# A nanobody against a RelE/ParE family toxin

The surface covered by the binder consisted of helices and an N-terminal strand, where acidic side chains lay among leucines, valines and phenylalanines. It belonged to a RelE/ParE family toxin from a type II toxin-antitoxin system of Flavobacteriaceae, and the binder was a 122-residue nanobody (VHH).

Target sequence: MKNLVFTQEALFDVEEIVFWYENQRLGLSFDFELCLEAQLEYLLKNPNSFQLKYKNVKIIFLKRFPYGLHYIVEKNQIYVIGVFHTSKSPKNWNERIKSSK

Starting nanobody sequence: QVQLQESGGGLVQAGGSLRLSCAVSGSISKIFRTDWYRQAPGKQRELVASLGSSGGERYADSVKGRFTITRDNAKNTVYLQMNSLKPEDTAVYYCHASVFDNSETEFGFGYWGQGTQVTVSS

Predicted starting complex, target first:
Amino acid sequence: MKNLVFTQEALFDVEEIVFWYENQRLGLSFDFELCLEAQLEYLLKNPNSFQLKYKNVKIIFLKRFPYGLHYIVEKNQIYVIGVFHTSKSPKNWNERIKSSK
Amino acid sequence: QVQLQESGGGLVQAGGSLRLSCAVSGSISKIFRTDWYRQAPGKQRELVASLGSSGGERYADSVKGRFTITRDNAKNTVYLQMNSLKPEDTAVYYCHASVFDNSETEFGFGYWGQGTQVTVSS
């Protein structure tokens, strides 16, 4: 079974999103976390069932929340390299690829 | 390697109380989320209580006001305080968690305990 690893930048993405929703409405950060975990579970079971692809990076989207999981599938690991708002441009995606190495 | 071990189940009279514990062991930096589920014989497993990464609590309607989920970060232990127990609360209770480890940013999720039996007699 593959391991799921967040890059440091992807971890910071999640923490920032959780804190953002925590400050918007009671319970909203909780709903985001549930959707995130559900999509991570799906990703582990279906690593090649992506919605978009750019270079070697695959993207699947969360339900109910406007965020995509940007990830790379390797032999023994799945690397989540970013959790980006759907409005974030592809230029920003490319910058994350360079720094995630 | 992350492991979850529940304890604190048992036989209790209706109206009584029990406190379940879920000890999370292994190389972890923090518990991200934890949940308590229960499963009665012949029924599907259902979510009972959840504790979010920022400390938010959520409960199933059937247990609101009677159950409280808490976490002791120093002990990496999650608790479910169950008060005013009813025969309908009889089930095997499971903890479920997601975590981050300290040194490798590995996100681990889908960890389940073995379950602890709670039996509420009328």
């Amino acid at each position: 079974m593959k391991n799921l690893v967040f890059t440091q930048e992807a971890l910071f993405d999640v923490e920032e999103i959780v804190f953002w929703y925590e400050n918007q409405r009671l319970g909203l950060s909780f709903d985001f976390e549930l959707c995130l975990e559900a999509q991570l579970e799906y990703l582990l079971k279906n690593p090649n069932s992506f919605q978009l692809k750019y270079k070697n990076v695959k993207i699947i989207f969360l339900k109910r929340f406007p965020y995509g999981l940007h990830y790379i599938v390797e032999k023994n690991q799945i690397y989540v390299i970013g959790v980006f708002h759907t409005s974030k441009s592809p230029k920003n995606w490319n910058e994350r690829i360079k720094s995630s190495k | 390697q992350v492991q979850l071990q529940e304890s604190g189940g048992g036989l209790v009279q209706a109206g009584g109380s029990l406190r379940l514990s879920c000890a999370v062991s292994g190389s972890i930096s923090k518990i991200f989320r934890t949940d308590w589920y229960r499963q009665a014989p012949g029924k599907q497993r259902e979510l009972v209580a959840s504790l979010g990464s920022s400390g938010g609590e959520r409960y199933a309607d059937s247990v609101k006001g009677r159950f409280t989920i808490t976490r002791d970060n120093a002990k990496n232990t999650v608790y479910l305080q169950m008060n005013s127990l009813k025969p309908e609360d009889t089930a095997v209770y499971y903890c479920h968690a997601s975590v981050f480890d300290n040194s490798e940013t590995e996100f681990g999720f889908g960890y389940w305990g073995q379950g602890t039996q709670v039996t509420v007699s009328s």

Nothing was tested in the laboratory; all structures and effects on binding were computed. Residues were numbered sequentially along each chain, without an antibody numbering scheme. A script chose the mutations, and each variant was built on and compared with the working design, meaning the best design up to that point.

## CDR2 and CDR3 against the helical face

With G56A, the binder's predicted affinity for the target rose. The starting nanobody could not be placed reliably on the toxin, whereas the variant rested Ala56 of CDR2 against target Phe30. Alanine may have helped both by offering the ring a methyl group and by stiffening the loop. This variant became the working design.

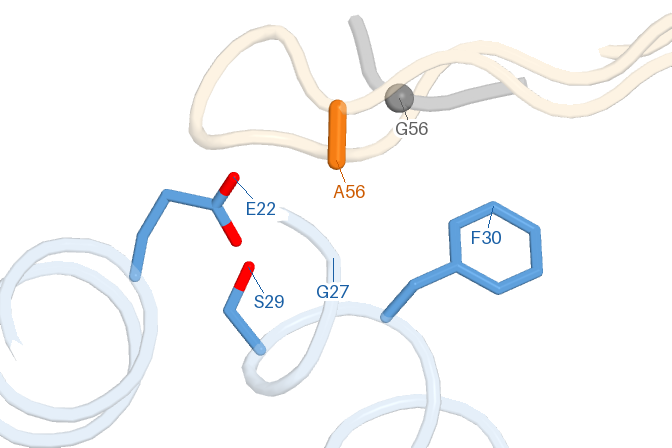
G56A beside target Glu22, Gly27, Ser29 and Phe30, with the old side chain in gray, the new one in orange and target residues in blue. Dashes in these pictures mark polar contacts in a single prediction; only those that persist from model to model count as bonds in the text.

For S98K+F107E, the predicted direction of binding was upward, and both mutations were kept. In CDR3, Ser98 had hydrogen-bonded to target Glu37; Lys98 lay against that glutamate and formed a salt bridge with it. Binder position 107 had no persistent contact before or after. Charge pairing was a plausible cause, although the two mutations were not separated.

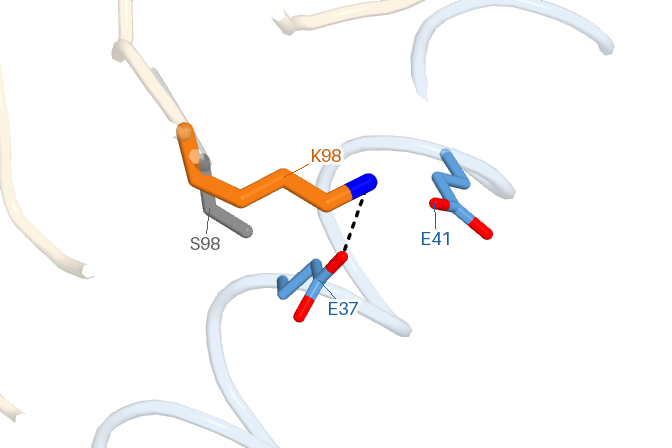
S98K with target Glu37 and Glu41.

## The CDR loops across the helices and strand

After F32L, the binder showed a loss in predicted affinity relative to the working design, which was retained. In CDR1, Phe32 had contacted target Glu37, and Leu32 reached both Glu33 and Glu37. Binder Lys30 gained a salt bridge to target Glu15, but binder Lys98 lost its bridge to Glu37, and CDR3 traded packing on target Asn3 and Val5 for a hydrogen bond to the Phe6 backbone. These rearrangements may have cost more than they returned.

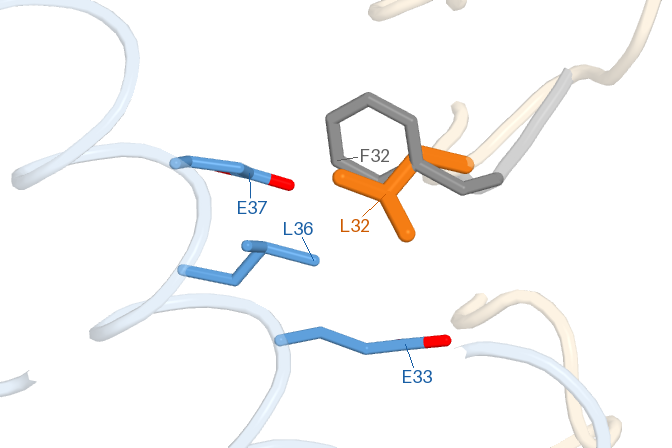
F32L with target Glu33, Leu36 and Glu37.

Modelling placed E106I far below the working design, and it was set aside. Glu106 of CDR3 had made no lasting contact, and Ile106 only grazed target Leu4 and Phe6. The binder moved, pairing its Lys30 with target Glu15 but withdrawing its Phe100 from target Leu36 and Leu40 and its Asp101 from target Val5. Hydrophobic packing appeared to have been surrendered with little to replace it.

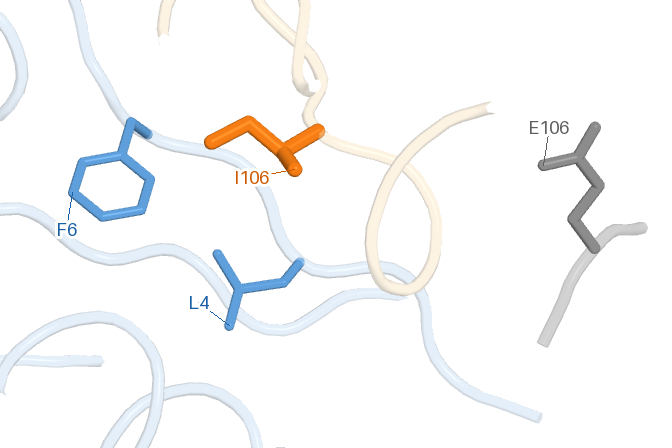
E106I near target Leu4 and Phe6, with the previous binder superimposed on the new pose.

Predicted affinity for the R33N+R58L+F100W variant went down sharply, and no reliable complex emerged. Binder Arg33 and Arg58 had both lain against target Phe30 while forming salt bridges to target Glu37 and Asp31, respectively. Binder Phe100 had occupied a patch formed by target Phe6, Leu11, Val14, Leu36 and Leu40. Removing either charge or enlarging the ring could have been responsible, and none of the three was kept.

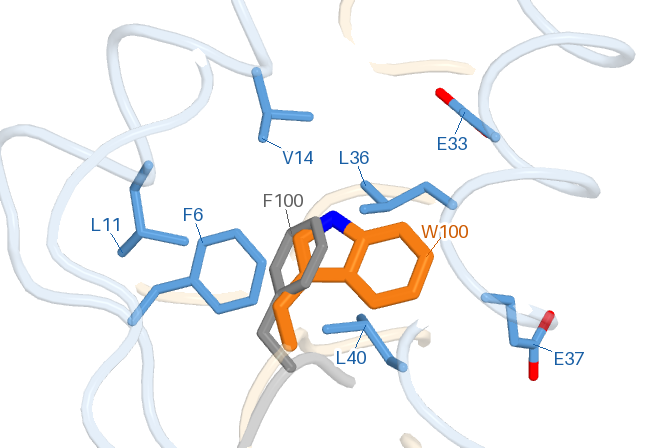
F100W with target Phe6, Leu11, Val14, Leu36 and Leu40 among the surrounding residues.

When the binder carried F32L+E106I, its predicted affinity fell steeply, and the pair was dropped. Binder Phe32 had rested on target Glu37 and binder Glu106 had lacked a regular partner, but the variant's placement was too uncertain to assign new contacts. Two mutations that were unfavorable separately did not rescue each other.

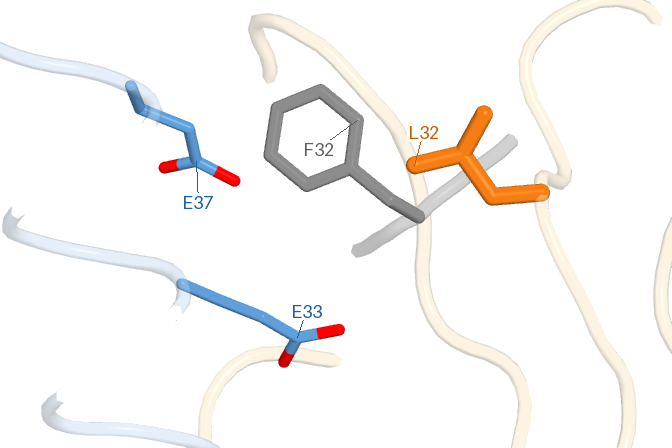
F32L with target Glu33 and Glu37.

For S29A+E106I+G108Y, computed binding moved upward, and all three mutations were carried forward. None of these positions had held a steady contact, and Ala29 still had none. In a shifted pose, binder Ile106 and Tyr108 formed main-chain hydrogen bonds with target Phe6 and Leu4, respectively, as neighboring β-strands do. Ile106 also packed against target Phe6, Gln8 and Leu11, and Tyr108 against target Leu4, Phe6 and Leu40.

As with E106I alone, binder Lys30 paired with target Glu15 and binder Phe100 left target Leu36 and Leu40. Here the strand pairing seemed to compensate. Tyr108 may have helped seat Ile106, although its effect was not isolated from that of S29A.

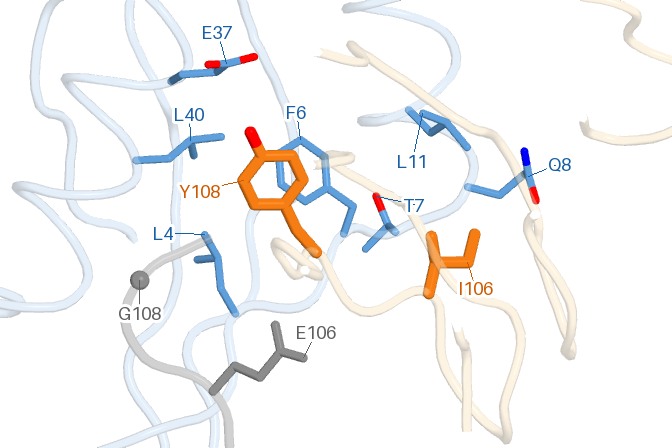
E106I+G108Y near target Leu4, Phe6, Gln8, Leu11 and Leu40, with the previous binder superimposed on the new pose.

## CDR1 and CDR2 along the helices

After A56Y+R58W, the binder showed a large loss in predicted affinity and no longer adopted a dependable pose. Binder Ala56 and Arg58 had shared target Phe30, with the arginine also bonding to target Asp31 and the Gly27 backbone. Two bulky rings may have crowded this site, and tryptophan could not supply the salt bridge. Neither mutation was retained.

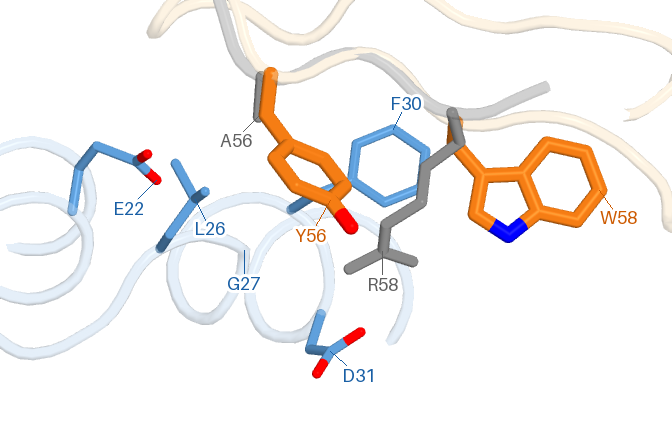
A56Y+R58W with target Glu22, Leu26, Gly27, Phe30 and Asp31.

The calculation placed K30L above the working design, which it replaced. Binder Lys30 had formed a salt bridge with target Glu15, whereas Leu30 leaned on target Leu11. Covering more of this hydrophobic patch was probably worth more than an ion pair competing with water. The gain came despite lost packing between binder Arg33 and target Leu34, and between binder Tyr108 and target Phe6.

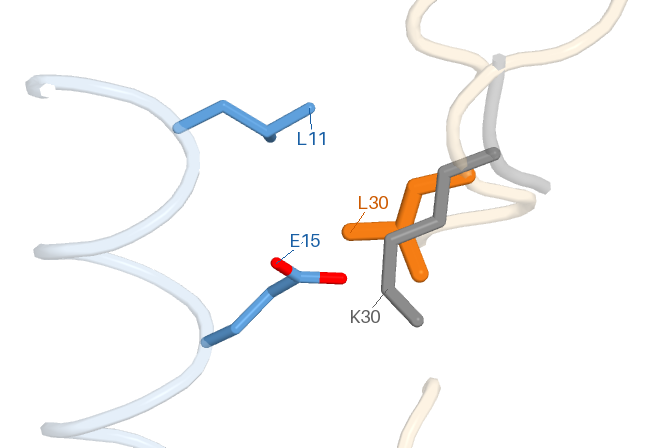
K30L with target Leu11 and Glu15.

Predicted affinity for the E57T variant stayed about the same. Neither glutamate nor threonine at this CDR2 position engaged the target consistently, which suggested that the side chain mattered little. Glu57 was left in place.

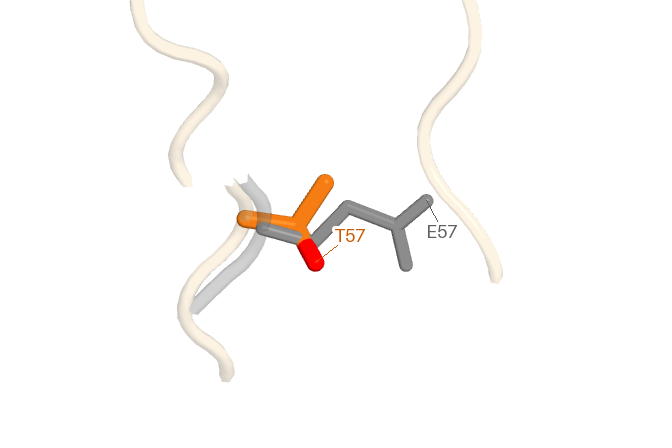
E57T, with no target residue near enough to be drawn.

With L30Y, the binder's expected affinity fell, so Leu30 stayed. Tyr30 preserved the contact with target Leu11 and added one with target Glu15. Since both lysine and tyrosine touched Glu15 and fared worse than leucine, the position seemed to prefer a compact, wholly nonpolar side chain.

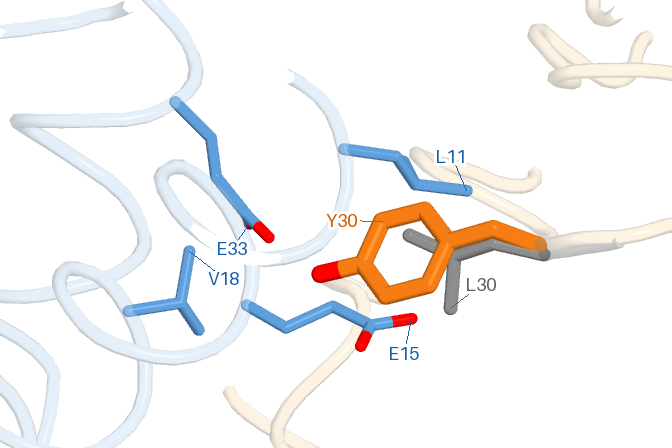
L30Y with target Leu11, Glu15, Val18 and Glu33.

For G52L, the predicted direction was downward, and the mutation was discarded. Gly52 of CDR2 had only brushed target Phe30 and Glu33, while Leu52 pressed on both and on target Val18 and Ser29. Although binder Arg33 gained a salt bridge to Glu33, binder Ser53 lost its main-chain and side-chain hydrogen bonds to that residue, and binder Lys98 lost its bridge to target Glu41. The added bulk apparently displaced more useful polar interactions.

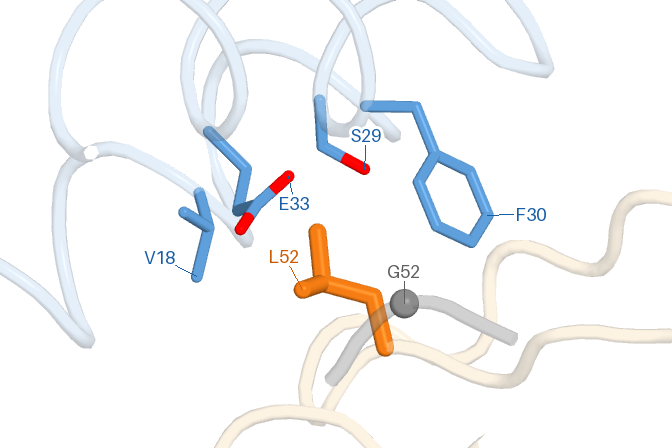
G52L with target Val18, Ser29, Phe30 and Glu33.

After S54R, the binder showed a large loss in modelled affinity, and serine was retained. Binder Ser54 had sat against target Glu22 and hydrogen-bonded to target Ser29. Arg54 instead lay on target Val18 and Phe19 without forming a salt bridge, while binder Glu107 and Tyr108 lost packing on target Asn3 and Leu4. The long side chain probably fitted poorly enough to disturb the strand contacts as well.

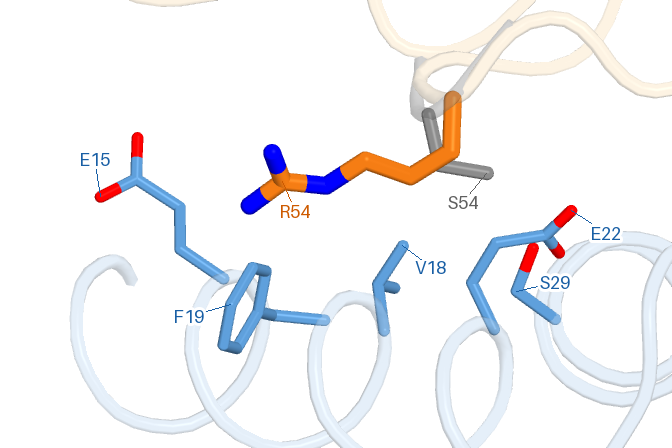
S54R with target Glu15, Val18, Phe19, Glu22 and Ser29.

## The patch around target Phe6 and Leu11

Modelling put F100Y far below the working design, and it was not adopted. Both rings contacted target Phe6 and Leu11, and the only contact lost was between binder Glu107 and target Asn3. The contacts did not explain so large a drop, though burying a hydroxyl group in nonpolar surroundings was one possible cost.

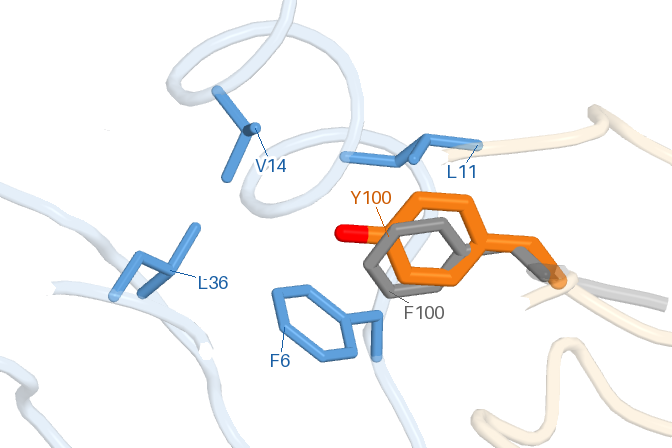
F100Y with target Phe6, Leu11, Val14 and Leu36.

Predicted affinity for the I106A variant went down steeply, so isoleucine remained. Binder Ala106 kept the main-chain hydrogen bond to target Phe6 but lost the packing against Phe6, Gln8 and Leu11. New contacts from binder Thr105 to target Tyr79 and binder Glu107 to target Val5 did not make up for it. In this pose, backbone pairing appeared to need the support of a substantial hydrophobic side chain.

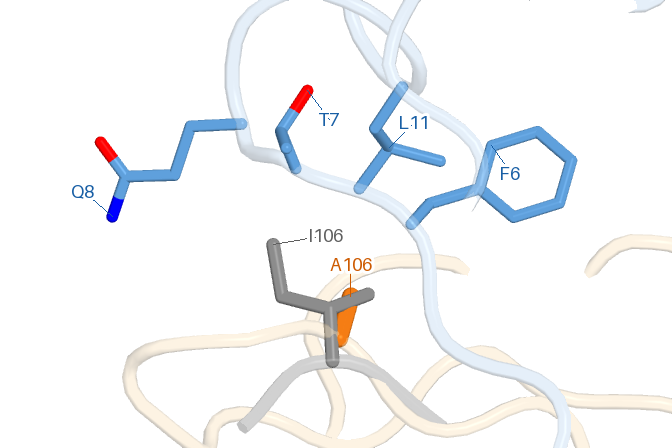
I106A with target Phe6, Thr7, Gln8 and Leu11.

## The acidic helical face and the interface rim

When the binder carried R33Y+L51K+K98Y+I106T, its predicted affinity fell greatly, and its position on the target became uncertain. The mutations removed the salt bridges from binder Arg33 to target Glu37 and from binder Lys98 to target Glu37 and Glu41. They also made binder position 106 smaller and more polar, and put a charge at position 51, which had only skimmed target Phe30. The loss could not be assigned to any one mutation, and all were rejected.

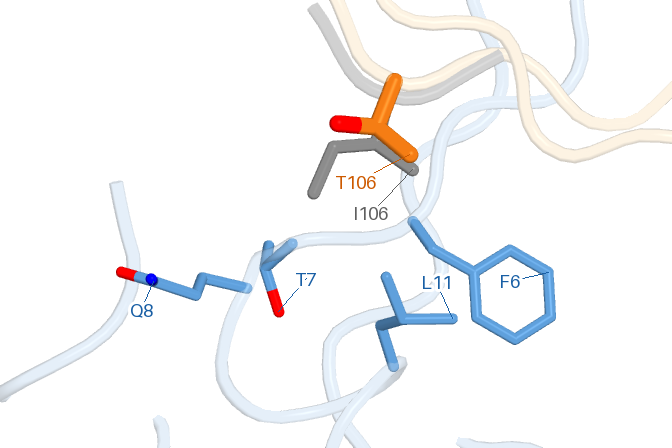
I106T with target Phe6, Thr7, Gln8 and Leu11.

For F32L on this working design, predicted binding moved upward, and the mutation was kept. Binder Phe32 had by then settled against target Glu33 and Leu36, whereas Leu32 contacted Glu33 and Glu37. Binder Lys98 again lost its bridge to Glu37, but this time binder Arg33 gained packing on target Leu34 and Glu37, and binder Tyr108 hydrogen-bonded to target Glu41. The reversal of the earlier result probably reflected the changed pose and neighbors, including a tyrosine that had previously been absent.

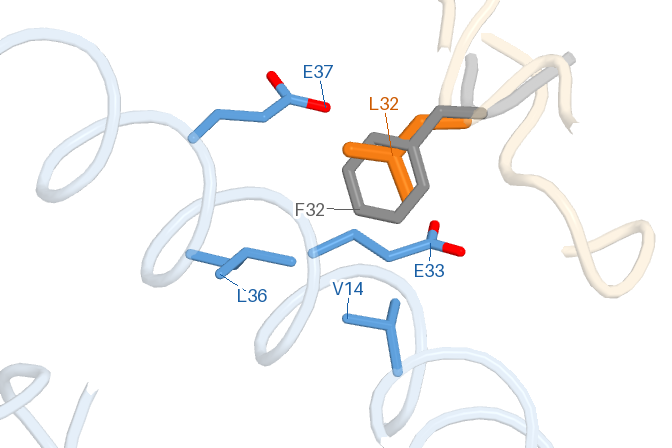
F32L with target Val14, Glu33, Leu36 and Glu37.

After S54A+D101S+T105V+F109G, the binder showed a gain in predicted affinity, and all four mutations were accepted. Binder Ala54 remained against target Glu22 without serine's hydrogen bond to target Ser29. Binder Val105 took over threonine's contact with target Val5, plausibly a better nonpolar match. Binder positions 101 and 109 had no stable contacts before or after. The contacts did not single out a cause.

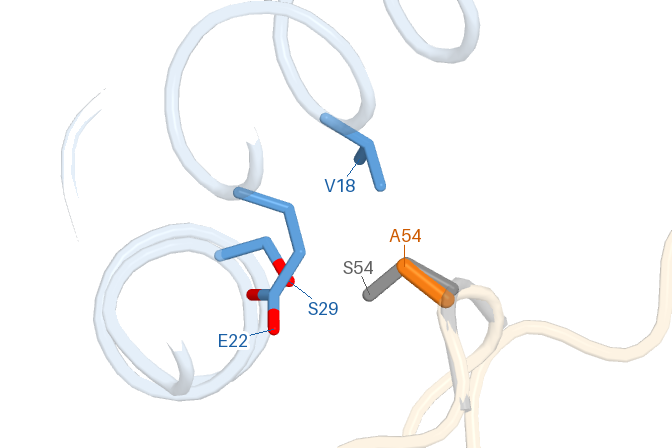
S54A with target Val18, Glu22 and Ser29.

## The complete interface

This last variant was the best overall, with a confidently modelled interface and predicted binding far above that of the starting nanobody.

Final nanobody sequence: QVQLQESGGGLVQAGGSLRLSCAVSGSIALILRTDWYRQAPGKQRELVASLGSAGAERYADSVKGRFTITRDNAKNTVYLQMNSLKPEDTAVYYCHAKVFSNSEVIEYGGYWGQGTQVTVSS

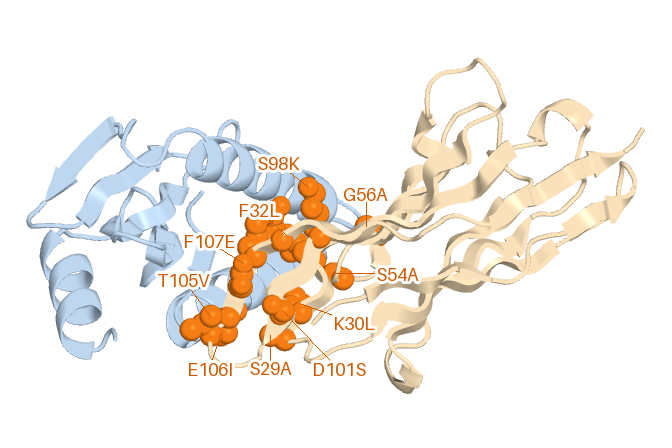
The final complex, with the target in pale blue, the binder in pale orange and side chains that differ from the start as orange spheres.

At the target's strand, the predictions favored backbone pairing by CDR3, reinforced by binder Ile106 over target Phe6 and Leu11 and binder Tyr108 against target Leu4, Leu40 and Leu44. Introducing Ile106 was favorable only in the variant that also brought Tyr108 and Ala29. Binder Phe100 and Leu30 completed the nonpolar cover of target Leu11.

On the helical face, they favored retaining positive side chains at binder positions 33, 58 and 98, opposite target Glu37, Asp31 and Glu41, although these charges were removed only alongside other mutations. Small CDR2 residues suited the same face: Gly52, Ser53 bonded to target Glu33, Ala54 against target Glu22, and Ser50 and Ala56 against target Phe30. Leucine was preferred at binder position 32 only in the later interface.

The predictions argued against bulky side chains at binder positions 52 and 54, paired aromatics at 56 and 58, tyrosine at 30 or 100, and shortening Ile106 once the strand was engaged.